Engineer: The target is an archaeal polymerase beta nucleotidyltransferase domain-containing protein: MLKIFNDLSPFFEDCYVQFTIREYARWRKISPPTASKWLNSYARQKLLLKTKGRNMLLFSANRTNQFFIKLSQLYWFSKLTEIGLLEFLNDEFVHPLIILFGSLAKAETTKNSDVDIAIITSVKSKPETHLHIFEKKLKRNIQLFIFPSLSKIPSNLRLNILNGYVLSGKWKILP

The starting minibinder is: DDDDDDDDDNDDEKKLIIRIVKELLEEFDDSEFQKELRLLLKLLKQPIDVQDLQKILEILLDILMKYIIKKSQR

Predicted complex (target, then binder):
């Protein structure tokens, strides 16, 4: 995995996490001067926010930065691909359109966030027990939302799914 | 104008993109992606505005997606 994904993964996994330089150094297993250099560099690049709390400098996700949001989406795409989930879903459904939506797709991830996945396909749903292996690897629940077409998506989910991150497949105009 | 000292924020984003591209060039020896990445470096050496930088970022993100897919197939 690229250095930037390794360096920023706690901020993609929890958009509320706050690190001091020493906490980050301990987590990343690097010296405090190196951690200071990296965190301040990411803050200058607007990927992290630098704030003062409890008489310490705290570093956190900059969720209003579009590059941060897009890197977070690619981080999750990479992770979901790596554990084999996308290959599994492409094998289980006929030509599925697979979309990540919800908090992960918006870079609003918390420790308790589910992985919300919409699947547009003409087949019925599969038993959820097949997802347990992937849920264990992610340490997160996976919620599958399966629809035969765009028009069958409930109105309360439609914009969220339409604005989601396409993991596999392409949007089509389906009768 | 005073662009020489006060545009560090745009330069910092540009520097980050250059570092990512160089890391990809080192890890990714596929000749087609090498060609795309080298073109991206050439574009980043030119004077660019915010909208051009956004286009370059979108190209980089597409390349990153392709890299992730190709690495997962091995």
């Amino acid at each position: 995995m690229l250095k930037i994904f390794n360096d920023l993964s706690p901020f993609f996994e929890d958009c509320y996490v706050q690190f001091t330089i020493r906490e980050y150094a301990r987590w990343r297993k690097i010296s405090p001067p190196t951690a200071s250099k990296w965190l301040n560099s990411y803050a200058r690049q607007k990927l992290l926010l630098k704030t003062k709390g409890r008489n310490m400098l705290l570093f956190s996700a900059n969720r209003t930065n579009q590059f941060f949001i897009k890197l977070s989406q690619l981080y999750w795409f990479s992770k979901l691909t790596e554990i084999g989930l996308l290959e599994f879903l492409n094998d289980e459904f006929v030509h599925p359109l697979i979309i990540l939506f919800g908090s992960l797709a918006k870079a609003e991830t918390t420790k308790n966030s589910d992985v919300d996945i919409a699947i547009i396909t003409s087949v019925k749903s599969k038993p959820e027990t097949h997802l347990h292996i992937f849920e264990k690897k992610l340490k997160r629940n996976i919620q599958l939302f399966i629809f035969p077409s765009l028009s069958k998506i409930p109105s309360n989910l439609r914009l969220n799914i339409l604005n989601g991150y396409v993991l596999s497949g392409k949007w089509k105009i389906l009768p | 104008d005073d662009d020489d000292d006060d545009d560090d924020d745009n330069d910092d984003e540009k520097k980050l993109i250059i570092r990512i591209v160089k890391e990809l060039l080192e890890e990714f020896d596929d000749s087609e992606f090498q060609k795309e990445l080298r073109l991206l470096l050439k574009l980043l050496k030119q004077p660019i505005d915010v909208q051009d930088l956004q286009k370059i970022l979108e190209i980089l993100l597409d390349i990153l997606m392709k890299y992730i897919i190709k690495k997962s197939q091995r």

Analyst: All structures and effects here come from computation, not from experiment.

Engineer: After D to Q at position 9, how well does this binder bind?

Analyst: Probably far less well. D9, in the binder's first helix, forms a salt bridge with target K46, which neutral glutamine cannot keep. That may matter in this design, but the variant has no reliable pose to confirm it. The starting design remains the parent.

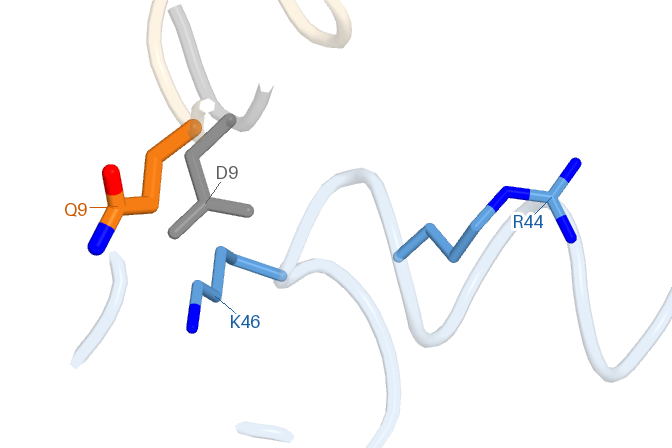
D to Q at position 9, overlaid on the parent's pose near target R44 and K46, with the old side chain gray, the new one orange and target residues blue. The close-ups each come from a single predicted structure, whose polar contacts are dashed; the text counts only contacts that most of the models share.

Engineer: Is the variant with E to W at position 23 predicted to bind more strongly?

Analyst: No, it appears to bind far more weakly and is dropped. E23, also in helix 1, lies against target L2 and K3 and hydrogen bonds to the K3 backbone. A bulky indole probably cannot reproduce that arrangement, though the variant's placement is uncertain.

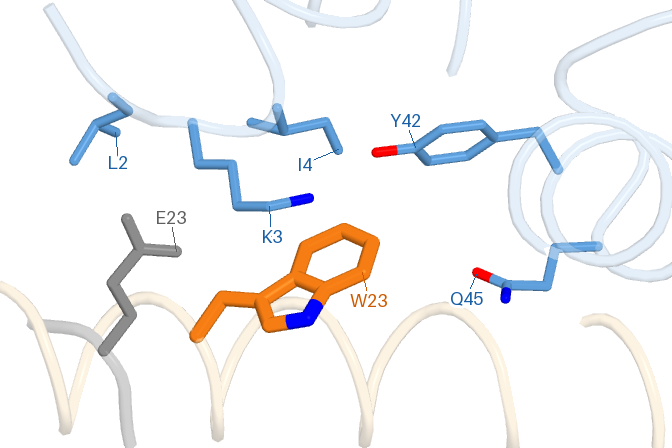
E to W at position 23, with target L2, K3, I4, Y42 and Q45.

Engineer: What does E to L at position 23 do to affinity?

Analyst: It sharply reduces predicted affinity, so E23 stays. No dependable pose emerges. Leucine could in principle pack against target L2, but its side chain cannot hydrogen bond to the K3 backbone, which suggests hydrophobic contact is not enough.

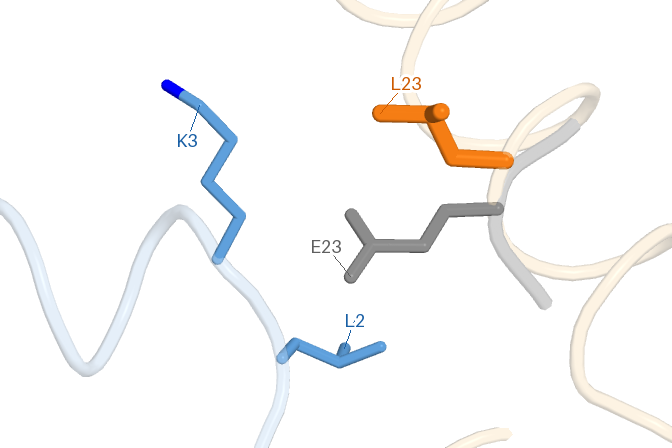
E to L at position 23, overlaid on the parent's pose beside target L2 and K3.

Engineer: How does the binder fare after M to L at position 65?

Analyst: It probably binds much less well, and the parent stands. M65, in helix 3, rests on target F77, while the variant cannot be placed with confidence. Leucine is also hydrophobic, but shorter and branched, so this site may need reach and flexibility.

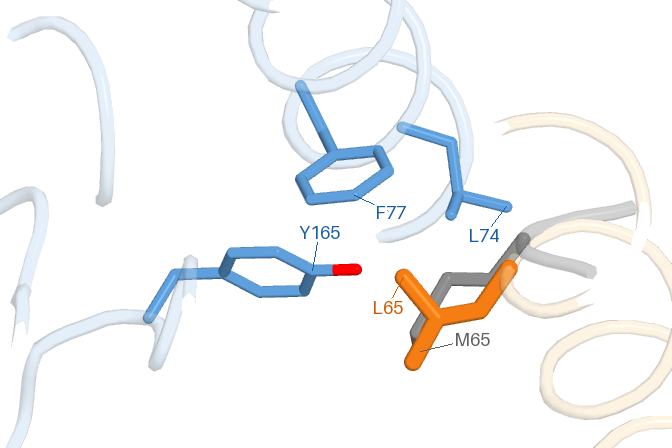
M to L at position 65, with target L74, F77 and Y165.

Engineer: Is binding predicted to strengthen with E to F at position 27 plus L to V at position 61?

Analyst: No, it appears far weaker, and neither is kept. Binder E27 only grazes target L2, whereas L61 sits against target K70 and L74. Valine might leave a gap there, but with paired mutations and no trustworthy pose, neither can be singled out.

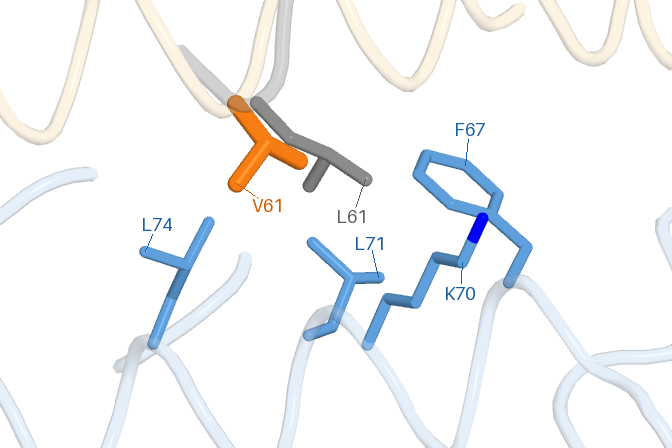
L to V at position 61, overlaid on the parent's pose near target F67, K70, L71 and L74.

Engineer: What does E to Q at position 23 do to affinity?

Analyst: The prediction is a steep drop, leaving the parent unchanged. Glutamine nearly matches glutamate's shape, yet gives no convincing pose. The charged carboxylate may be the better hydrogen bond acceptor for the target's K3 backbone.

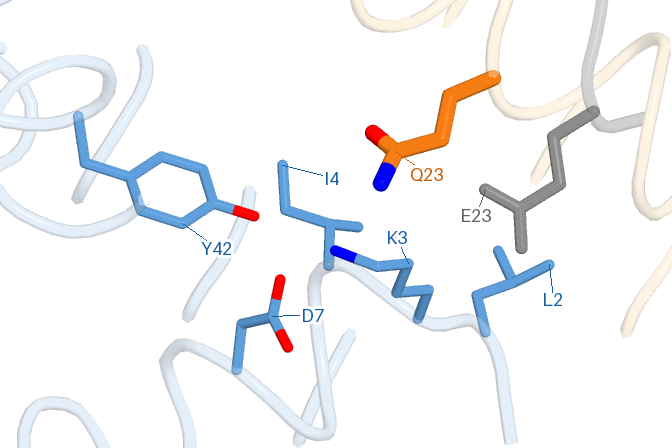
E to Q at position 23, with target L2, K3, I4, D7 and Y42.

Engineer: After S to A at position 72, how well does it bind?

Analyst: Probably better, and this variant becomes the parent. Both residues, near the end of helix 3, only brush target T81, so the contacts do not explain the gain. Alanine favors helices more than serine does and may steady this one.

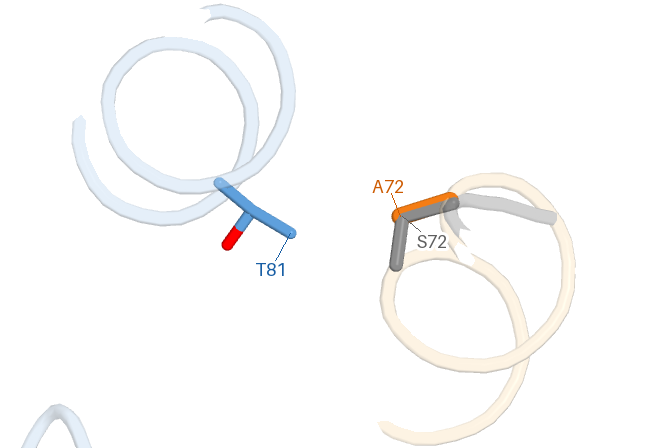
S to A at position 72, beside target T81.

Engineer: Is the variant with E to A at position 23 predicted to bind more strongly?

Analyst: No, it looks far weaker, with no settled pose, and is discarded. Alanine is presumably too short to cover target L2 and K3, and its methyl group cannot take over the hydrogen bond.

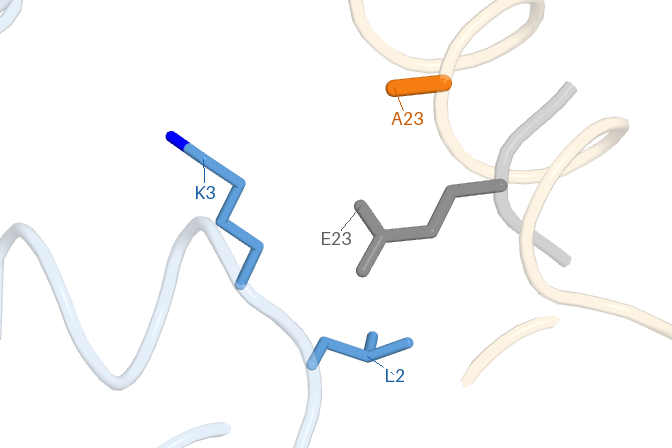
E to A at position 23, beside target L2 and K3.

Engineer: How does M to R at position 65 affect affinity?

Analyst: It raises predicted affinity, giving a new parent. In the outgoing parent, M65 touches target F77 and Y165. Arginine keeps the F77 contact and hydrogen bonds to Y165 and the backbone of target V166 and L167. Its long stem seems to stand in for methionine while its polar tip reaches the strand, something leucine could not do.

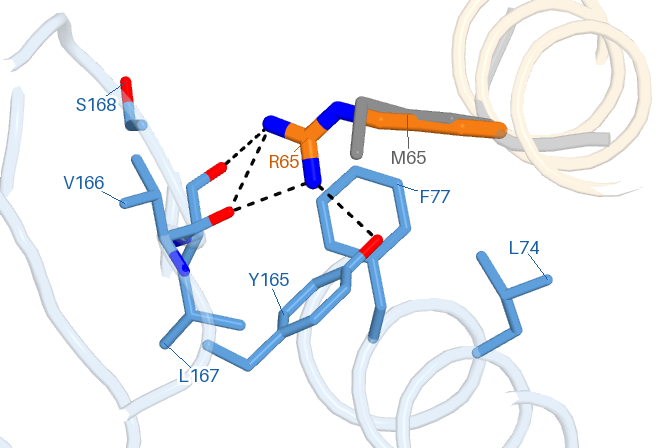
M to R at position 65, with target L74, F77 and Y165 through S168.

Engineer: How well does it bind after E to W at position 13?

Analyst: Probably about as well as before, so the parent stays. Binder E13 makes only glancing contact with target Q45, and so does tryptophan. The large ring apparently finds nothing more to grip.

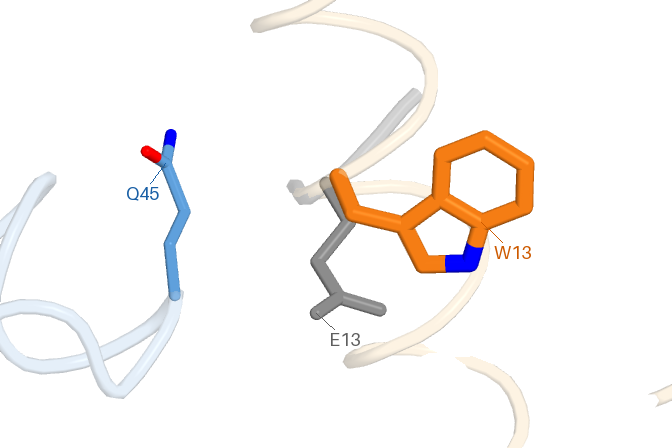
E to W at position 13, beside target Q45.

Engineer: Do Y to N at position 67 and I to V at position 69 strengthen predicted binding?

Analyst: No, the variant appears far weaker and is set aside. Binder Y67 leans on target L2, but asparagine makes no lasting contact. Valine at 69 still meets target F77, as isoleucine does.

Elsewhere, binder D12, L16 and E23 lose packing against target R44, I4 and L2, respectively. Binder D9 and E58 gain salt bridges to target K46 and K70, and binder R19 hydrogen bonds to target S41, apparently without compensating. Losing the tyrosine ring is a plausible cause, but neither mutation is isolated.

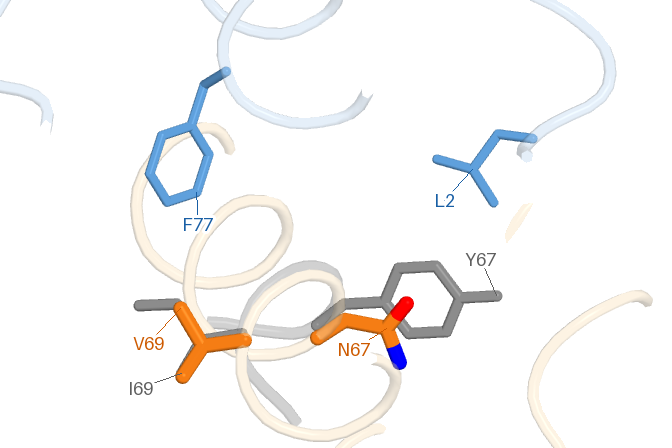
Y to N at position 67 and I to V at position 69, with target L2 and F77.

Engineer: What do K to E at position 15 and L to V at position 16 do to affinity?

Analyst: They raise it in the prediction, and both enter the parent. Binder K15 has no stable partner, while glutamate hydrogen bonds to target S41 and forms a salt bridge with R44. Binder L16 touches target I4, Q45 and F67, whereas valine lies against Y42 and Q45, its backbone hydrogen bonding to Q45.

Binder I17 now meets target F67, R19 bonds to target S41, and the E13 backbone bonds to target Q45. Complementary charge and a smaller side chain may together reseat helix 1, so the credit belongs to the pair.

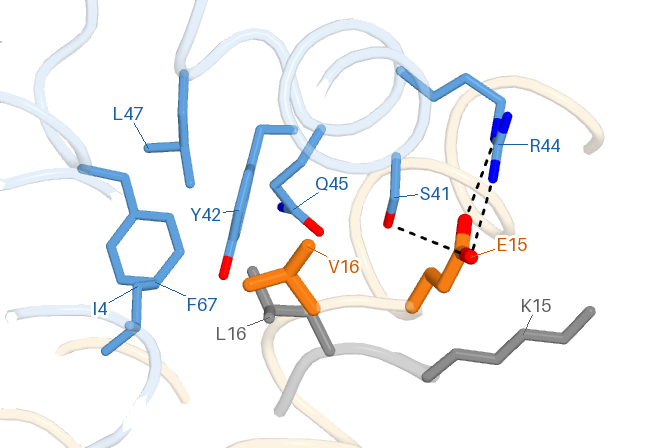
K to E at position 15 and L to V at position 16, with target I4, S41, Y42, R44, Q45 and F67.

Engineer: After I to T at position 20, how well does it bind?

Analyst: Probably about equally well, and I20 is retained. Isoleucine packs against target I4, which the smaller, polar threonine hardly reaches. Hydrogen bonds from binder E15 and R19 to target S41, and from V16 to target Q45, disappear. New packing of binder L61 on target F67 and R65 on target Y165 may offset this.

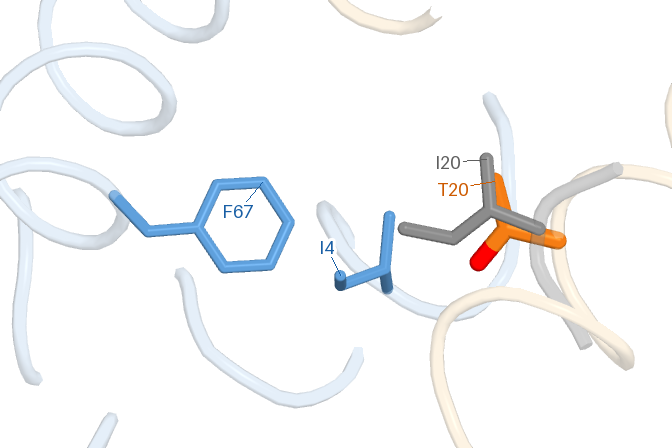
I to T at position 20, with target I4 and F67.

Engineer: Is the variant with E to T at position 13 predicted to bind more strongly?

Analyst: No, it appears comparable and is not adopted. A hydrogen bond from the binder's backbone to target Q45 gives way to packing against target F67. Together with the tryptophan result, that suggests a tolerant position.

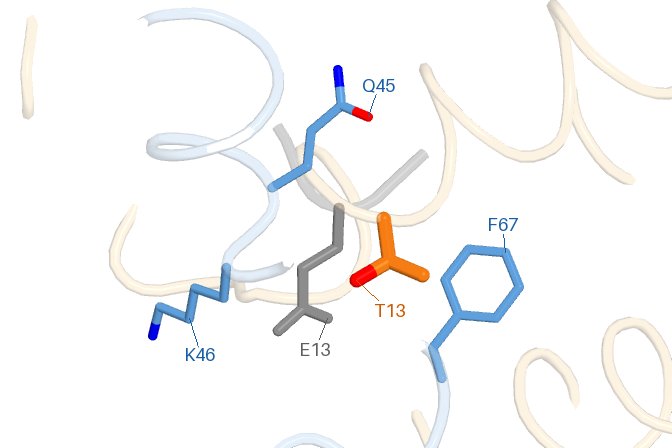
E to T at position 13, with target Q45, K46 and F67.

Engineer: What does E to Q at position 23 do to affinity in the current parent?

Analyst: It reduces predicted affinity, though less severely than before, so E23 stays. Glutamine leaves target L2 and K3 and hydrogen bonds to Y42 and Q45 instead. Binder L24 loses target L2, and the E13 and V16 backbones lose target Q45. This suggests that glutamate holds helix 1 in register.

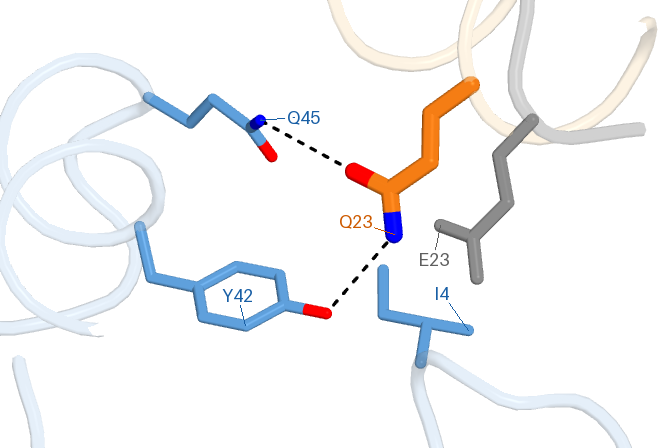
E to Q at position 23, with the parent overlaid on the new pose near target I4, Y42 and Q45.

Engineer: How well does it bind after D to Q at position 9 and S to P at position 31?

Analyst: Probably about as well as the parent, which is kept. Neither binder position 9 nor position 31, in helix 2, holds a steady target contact before or after. This parent lacks the salt bridge to target K46, which may explain why glutamine is now tolerated, although the proline accompanies it.

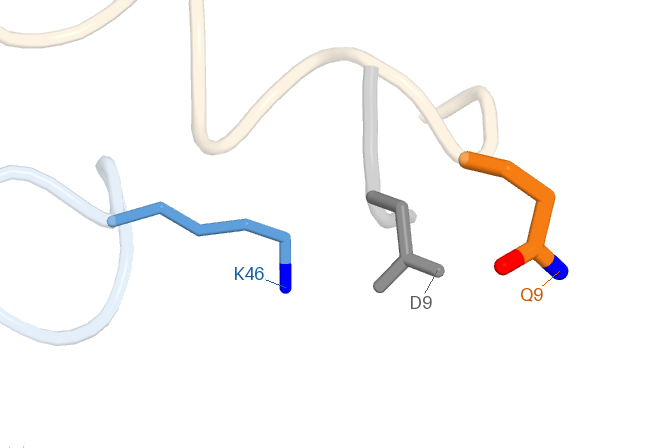
D to Q at position 9, near target K46.

Engineer: Which design comes out best overall?

Analyst: The one carrying K to E at position 15, L to V at 16, M to R at 65 and S to A at 72. It has a confidently modelled interface and is predicted to bind far better than the start: DDDDDDDDDNDDEKEVIIRIVKELLEEFDDSEFQKELRLLLKLLKQPIDVQDLQKILEILLDILRKYIIKKAQR

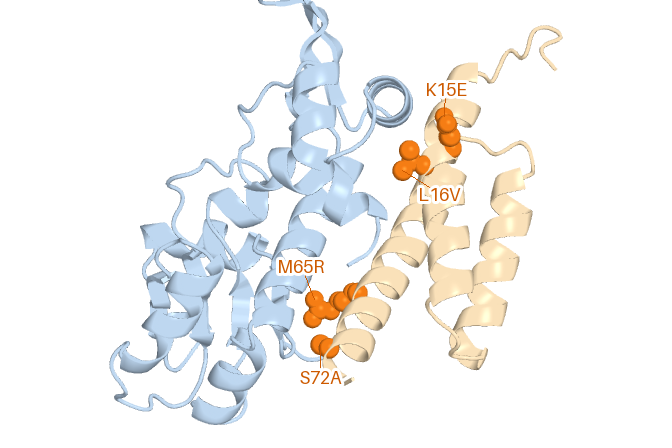
The final complex, with the target pale blue, the binder pale orange and side chains that differ from the start as orange spheres.

Engineer: What does this target want from a binder?

Analyst: The predictions favor two helices combining hydrophobic packing with well-placed polar groups. On helix 1, they favor glutamate at 23 against target L2 and K3 and, as a pair, glutamate at 15 and valine at 16 facing target S41 through Q45.

On helix 3, they favor a long hydrogen bond donor, arginine, at 65 to reach target Y165 through L167, and alanine at 72. Binder L57, L61, L64, I68 and I69 cover the target surface formed by F67, L74 and F77, while binder L24 and Y67 cover target L2. Positions 13 and 20 tolerate the changes tried, as do 9 and 31 together in the final design.

The predictions argue against replacing E23, even with glutamine, and against leucine at 65. Shrinking binder L61, Y67 or I69 also looks risky, though that evidence comes only from paired mutations.